Designing a minibinder for a ClbS/DfsB family four-helix bundle protein

The target is a ClbS/DfsB family four-helix bundle protein from Ktedonobacterales.

Target sequence: MGISLSKTQLLTELRKEQAAWEALLDAIGETHMTQPEVAGGWSIKDIVAHLTGWRRRSVRRFQALLNHEPDFSSPWPPELREDDEINAWIYEATRNRPLADILSDSREVFQQLVDTLDAFSEDELQDLRRILGLEEEQVSGSMFFAHFHEEHEPDMRAWLDKVKKEG

Starting binder sequence: MKEKVEEMAELFKRLAETDDPEEVERLKEEIKAVRKEILAEAKSEFDIMNALDQLLELAGEAVDERLAAKGLPPLLEIYYQ

The two are predicted to dock like this:
């Protein structure tokens, strides 16, 4: 039997991932989120802004799908096409914003993802699962955090270890 | 992944150009097969969204106009089928 994930299971898994994400941020502590050089030149704050910016794109695409629209507006200027250009734009747009605003934006965009997915009917969500490969037995809401786990979590946890040893 | 996204874009361009109903149905099936390959290579939602952005860029803005002129849905709607 292949396990077909219900909307409830998808959202539960997303909330579990978000809780683990929030726990990591709580463990690091806000006083340790603005020092540079956690990942390249980036601080924890910069990683949060980076992940939020890319998730905003996904939310806009899912909203367009929900509304049966062929296109969506990217969160960045449409002429930016390379990941490095987009990452630089997100960094410049967020570097001078207060940490509290960056953390608030991250939570708001996550809630928008949850609300958007919750607005799909089960039939519509089945189509979205097919598009995202979420019908696989071993794949669930964790795909929305897989990039974080693969590309950013190791650096953030290394920073946490450093903060704990020095603190 | 780039090769598969390029293949997908070419399929959509051909779909936009053909008047043969049998070719339309064949191309739709090929699109589904290439989509499955793209999804098999993706490791995250990020990879899937990037592949879709690249597909739209490579296919070009005119594809949706040509699809509409033939009474077909936009590219992304067909991709999602």
């Amino acid at each position: 039997m292949g396990i077909s994930l219900s909307k409830t299971q998808l959202l539960t898994e997303l909330r579990k991932e978000q809780a683990a994400w929030e726990a990591l941020l709580d463990a690091i502590g806000e006083t340790h989120m603005t020092q540079p050089e956690v990942a390249g030149g980036w601080s924890i704050k910069d990683i949060v802004a980076h992940l939020t910016g890319w998730r905003r794109r996904s939310v806009r695409r899912f909203q367009a799908l929900l509304n049966h629209e062929p296109d969506f507006s990217s969160p960045w200027p449409p002429e930016l096409r390379e990941d490095d250009e987009i990452n630089a734009w997100i960094y410049e747009a967020t570097r001078n914003r207060p940490l509290a605003d960056i953390l608030s934006d991250s939570r708001e965009v996550f809630q928008q993802l949850v609300d958007t997915l919750d607005a799909f009917s089960e039939d519509e969500l089945q189509d979205l699962r097919r598009i995202l490969g979420l019908e696989e037995e071993q794949v669930s809401g964790s795909m929305f955090f897989a990039h974080f786990h693969e590309e950013h979590e190791p650096d953030m946890r290394a920073w946490l270890d450093k903060v704990k040893k020095e603190g | 992944m780039k090769e598969k996204v390029e293949e997908m874009a070419e399929l959509f361009k051909r779909l936009a150009e053909t008047d043969d109903p049998e070719e339309v149905e064949r191309l739709k099936e090929e699109i589904k097969a290439v989509r499955k390959e793209i999804l098999a290579e993706a490791k995250s939602e990020f990879d899937i969204m990037n592949a879709l952005d690249q597909l739209l860029e490579l296919a070009g803005e005119a594809v949706d106009e040509r699809l509409a002129a033939k009474g077909l849905p936009p590219l992304l709607e067909i991709y999602y089928q």

Every structure and outcome described here is a computer prediction, and none comes from a binding experiment.

Round 1. The change M49H, in the binder's third helix, lowers predicted affinity. Met49 lies against the target's Arg57, Ser58, Arg61 and Phe62. Histidine keeps these neighbours and adds hydrogen bonds to Ser58 and Arg61, but the binder's Glu45 loses its backbone hydrogen bond to the target's Met143. Extra hydrogen bonds need not pay off: flexible, nonpolar methionine may simply fit here better than a rigid, polar ring. Met49 stays.

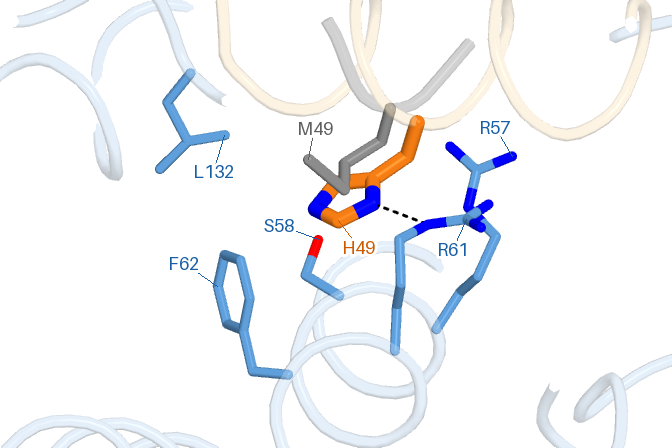
M49H is shown beside the target's Arg57, Ser58, Arg61 and Phe62, with the old side chain gray, the new one orange and target residues blue. Each close-up shows one of several predicted models, with close polar atoms joined by dashes; some don't hold up in repeat predictions, and the text doesn't count them.

Round 2. L56H, further along the same helix, is expected to help. Leu56 only grazes the target's Arg61, whereas histidine rests against Phe72 in a target loop. Several contacts shift elsewhere, including a new salt bridge from the binder's Lys2 to the target's Glu82, but the meeting of two aromatic rings is a plausible source of the gain. His56 joins the best design so far.

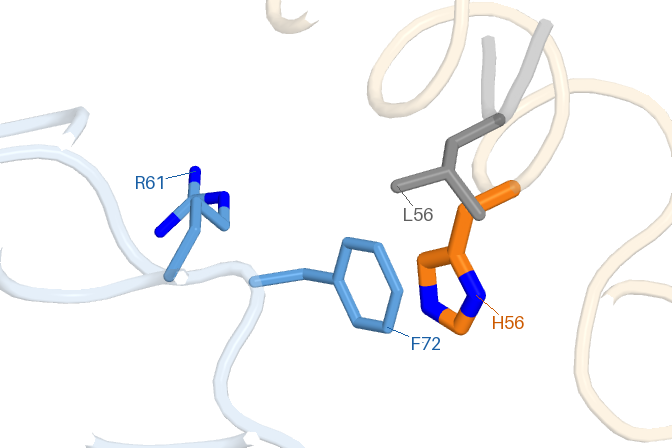
L56H is shown with the target's Arg61 and Phe72.

Round 3. With E57Y, predicted affinity is about the same. The binder's Glu57, also in the third helix, forms a salt bridge with the target's Arg81, and tyrosine lies against that arginine instead. An aromatic face can pair well with a positive charge, so one modest interaction may be replacing another. Glu57 is kept.

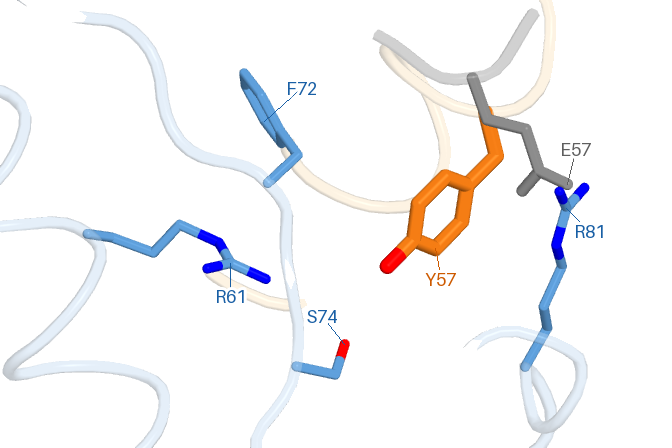
E57Y is shown with the target's Arg61, Phe72, Ser74 and Arg81.

Round 4. E45D, near the start of the third helix, is expected to hurt a great deal. Like glutamate, aspartate hydrogen-bonds to the target's Ser58 and touches Phe144, so the local contacts do not explain the drop. Further away, the binder's His56 loses contact with the target's Phe72. Perhaps a side chain one carbon shorter keeps its partners only by shifting the binder. The change is dropped.

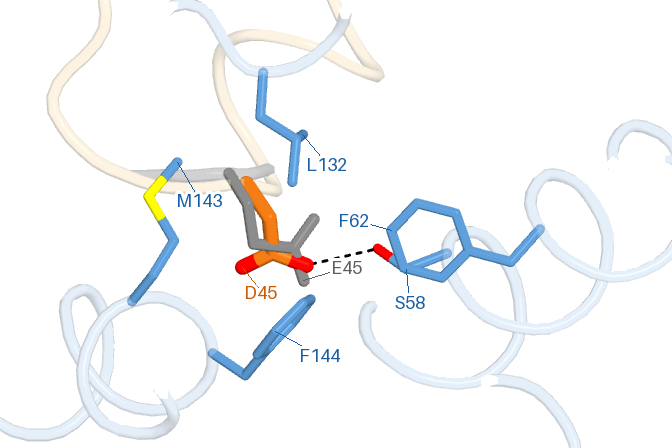
E45D is shown among the target's Ser58, Phe62, Leu132, Met143 and Phe144.

Round 5. Predicted affinity is much lower after Q81T, at the binder's last residue. Neither glutamine nor threonine makes a lasting contact with the target, so there is no direct explanation. Elsewhere, the binder's His56 again parts from the target's Phe72, and the binder's Lys2 loses its salt bridge. Any effect seems to be indirect, and Gln81 remains.

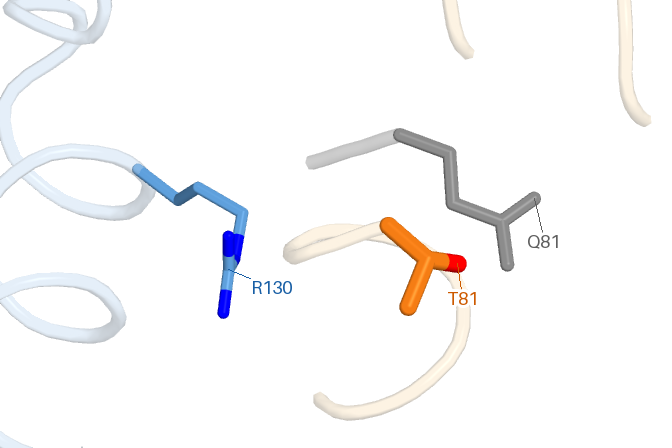
Q81T is shown with the target's Arg130.

Round 6. E57D leaves predicted affinity essentially unchanged. Aspartate preserves the salt bridge that the binder's Glu57 makes with the target's Arg81. The shortening that is so costly at binder position 45 is tolerated here, possibly because a long, flexible arginine can adjust to meet it. The best design so far keeps Glu57.

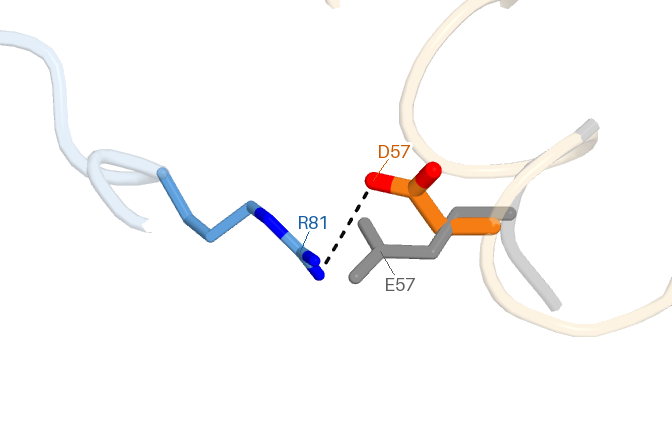
E57D is shown next to the target's Arg81.

Round 7. Y80F, in the binder's fifth helix, raises predicted affinity. In the best design so far, Tyr80 touches only the target's Ile131, while phenylalanine nestles against Leu65, Leu128 and Ile131. Removing the hydroxyl probably lets the ring settle into this hydrophobic patch without burying a polar group. The binder's Glu45 also regains its backbone hydrogen bond to the target's Met143. Phe80 is carried forward alongside His56.

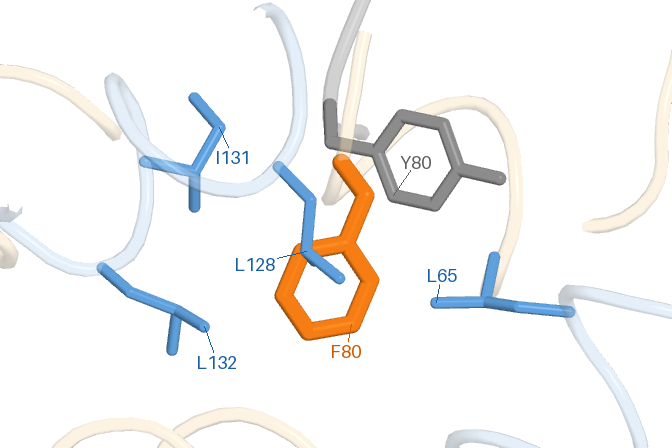
Y80F is shown with the target's Leu65, Leu128, Ile131 and Leu132, with the old binder overlaid on the new pose.

Round 8. E45M is expected to make little difference. Methionine gives up glutamate's hydrogen bond to the target's Ser58, but keeps the Phe144 contact and the backbone bond to Met143, and also reaches Phe62. Taken with round 4, this suggests that length matters more than charge at this binder position, with nonpolar contact making up for the lost bond. Glu45 stays.

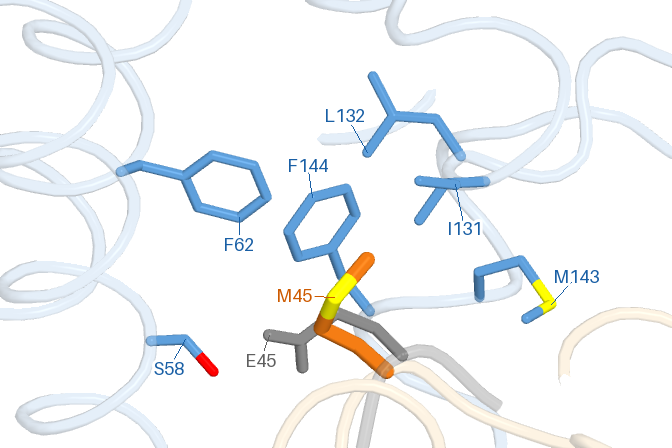
E45M is shown among the target's Ser58, Phe62, Ile131, Leu132, Met143 and Phe144.

Round 9. L75K, in the fifth helix, brings a large fall in predicted affinity. Leu75 sits against the target's Phe72, whereas lysine finds no stable partner. The binder's Leu52 and His56 lose hold of Phe72 as well. These side chains appear to enclose the ring together, so making one of them charged may loosen the whole cluster. Leu75 is retained.

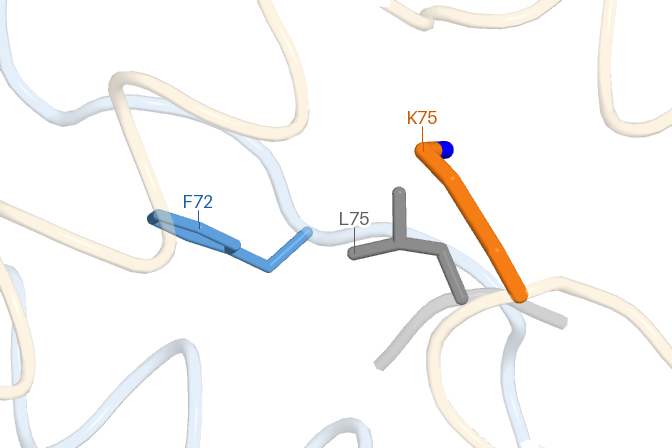
L75K is shown beside the target's Phe72.

Round 10. The neighbouring change L76E is expected to hurt badly. Leu76 covers the target's Ala64, Leu65 and Phe72, and glutamate trades all of this for a salt bridge to Arg61. The binder's Leu52 and His56 again come away from Phe72, and its Pro74 leaves the target's Pro70. A new charge pair seems to be poor compensation for uncovering a hydrophobic surface, and Leu76 stays.

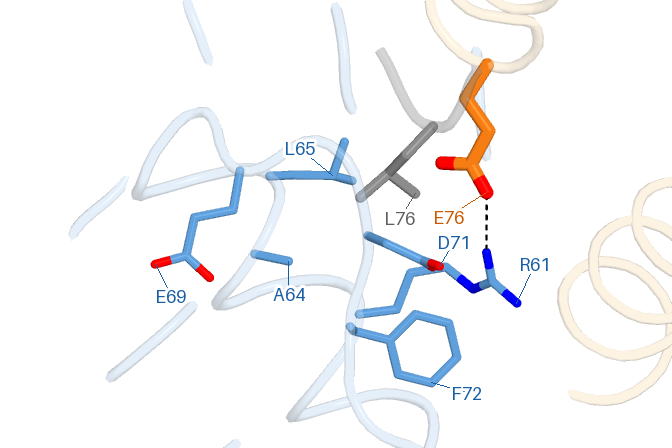
L76E is shown with the target's Arg61, Ala64, Leu65 and Phe72.

Round 11. With F80I, predicted affinity is lower. Isoleucine still touches the target's Ile131 and picks up Arg130, but loses phenylalanine's contacts with Leu65 and Leu128. The binder's Leu52 also slips off the target's Arg61 and Phe72. Being hydrophobic is apparently not enough at position 80, where the patch seems to need the reach of a ring. Phe80 is kept.

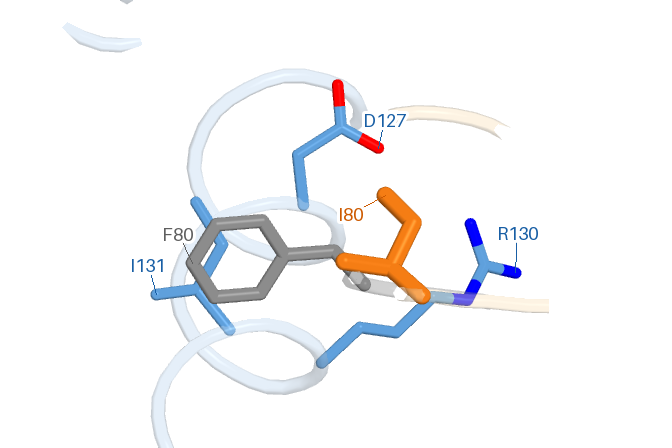
F80I is shown with the target's Asp127, Arg130 and Ile131, with the old binder overlaid on the new pose.

Round 12. E77R, also in the fifth helix, is expected neither to help nor to hurt. Glu77 touches and hydrogen-bonds to His68 in a target loop. Arginine keeps a hydrogen bond to His68, lies along the target's Leu65 and bonds to its backbone. Since reversing the charge matters so little, this site probably does not depend on it. The binder keeps Glu77.

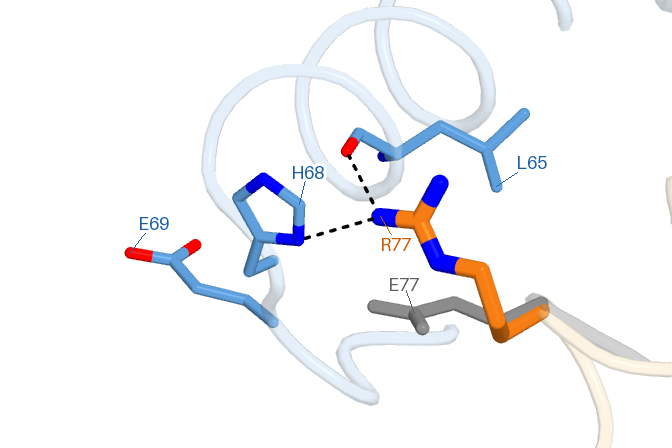
E77R is shown near the target's Leu65, His68 and Glu69.

Round 13. N50W, in the third helix, lowers predicted affinity sharply. Asn50 hydrogen-bonds to the target's Arg57 and Asp83, while tryptophan only brushes them. Asparagine's small amide can both accept and donate hydrogen bonds, which suits these oppositely charged partners. The bulky ring likely cannot reproduce that arrangement, and Asn50 remains.

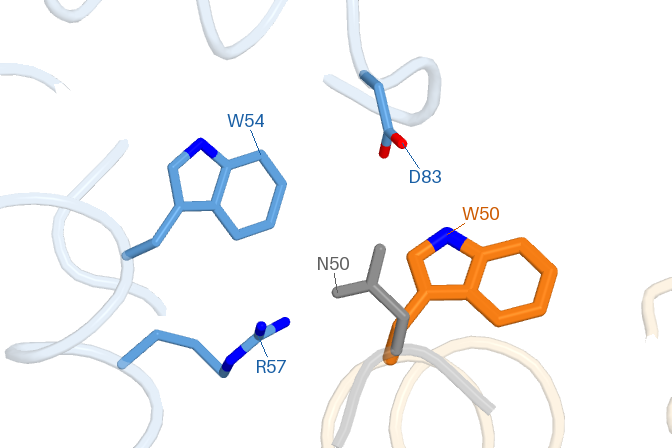
N50W is shown with the target's Trp54, Arg57 and Asp83.

Round 14. L52I, in the same helix, is expected to hurt. Leu52 fits against the target's Arg61 and Phe72, but isoleucine makes only glancing contact with Phe72 and Ile131. The binder's Glu45 also loses its hydrogen bonds to the target's Ser58 and Met143. The two side chains are the same size, so isoleucine's branch close to the backbone probably gives it a less suitable shape. Leu52 stays.

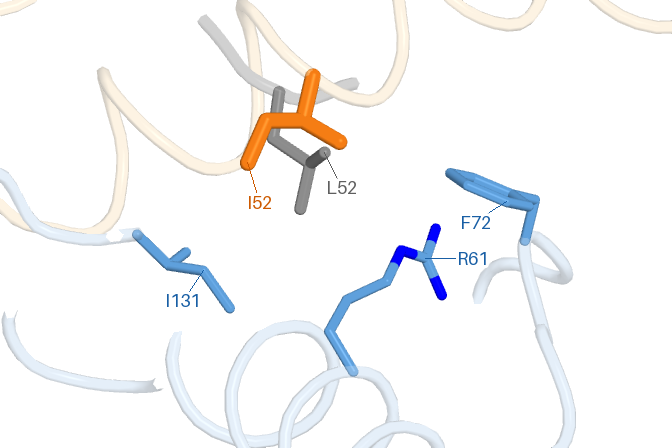
L52I is shown with the target's Arg61, Phe72 and Ile131.

Round 15. Predicted affinity holds steady with K43T, in the loop before the third helix. The salt bridge from the binder's Lys43 to the target's Glu150 becomes a hydrogen bond from threonine. A neutral polar partner seems to serve about as well as a charged one here. Lys43 is kept.

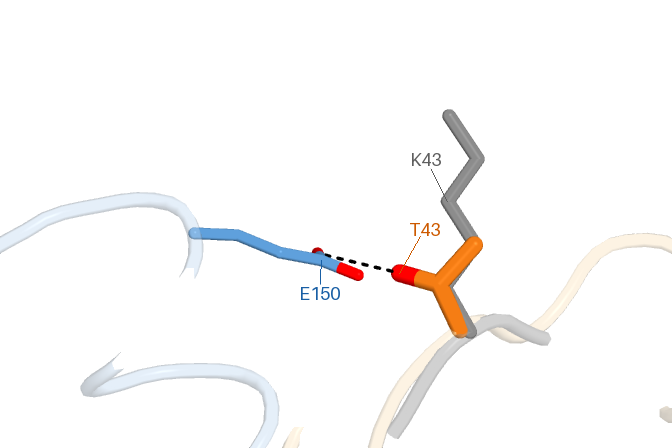
K43T is shown beside the target's Glu150.

Round 16. E77K has no clear effect on predicted affinity. Lysine loses glutamate's contact and hydrogen bond with the target's His68 and leans on Leu65 instead. Together with round 12, this suggests that the His68 bond is dispensable and that long side chains of either charge fit. Glu77 remains in the binder.

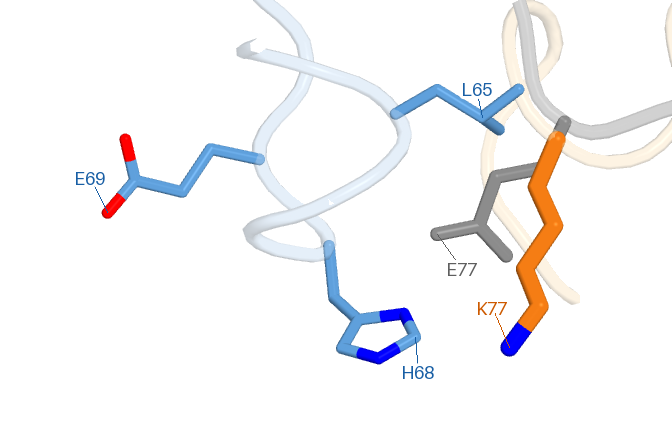
E77K is shown near the target's Leu65, His68 and Glu69.

Round 17. After H56K, predicted affinity is far lower. Lysine gives up histidine's contact with the target's Phe72 and forms a salt bridge with Asp71. The binder's Leu52 loses Phe72 too, and its Leu76 lifts off the target's Ala64 and Leu65. As in round 10, a new salt bridge comes with a disrupted hydrophobic cluster, which likely accounts for the loss. His56 stays.

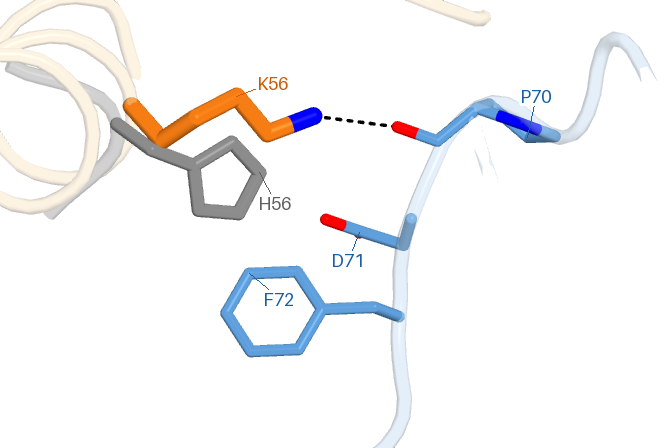
H56K is shown with the target's Pro70, Asp71 and Phe72.

The best design overall is the one from round 7. It carries L56H and Y80F, and its predicted affinity is much higher than that of the starting binder.

Final binder sequence: MKEKVEEMAELFKRLAETDDPEEVERLKEEIKAVRKEILAEAKSEFDIMNALDQLHELAGEAVDERLAAKGLPPLLEIYFQ

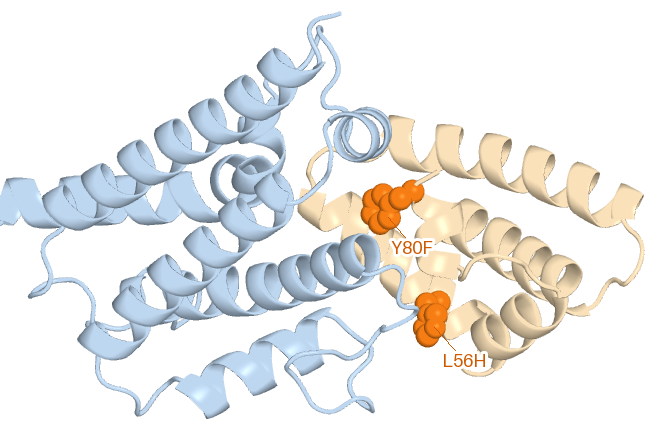
The whole final complex is shown with the target pale blue, the binder pale orange and the side chains that differ from the start as orange spheres.

For this target, the predictions favor a binder that closely covers the hydrophobic surface around Phe72 and Leu65. The binder's Leu52, His56, Leu75 and Leu76 gather around the target's Phe72, with leucine preferred at 52, 75 and 76, and the histidine ring preferred over leucine or lysine at 56. At binder position 80, phenylalanine spans the target's Leu65, Leu128 and Ile131 better than tyrosine or isoleucine.

Along the third helix, the predictions favor a long side chain at binder position 45, either glutamate or methionine, along with methionine at 49 and a small hydrogen-bonding asparagine at 50. The binder's Phe46 rests against the target's Trp54 and His147, and its Asp53 pairs with the target's Arg57 and Arg61, though neither position is varied here. Binder positions 43, 57 and 77 tolerate every replacement tried.

The predictions weigh against putting charges into the cluster around the target's Phe72, even when they form new salt bridges. They also disfavor binder changes that shorten position 45, add a bulky ring at 50 or move the branch at 52, and, for reasons the contacts leave unclear, threonine at 81.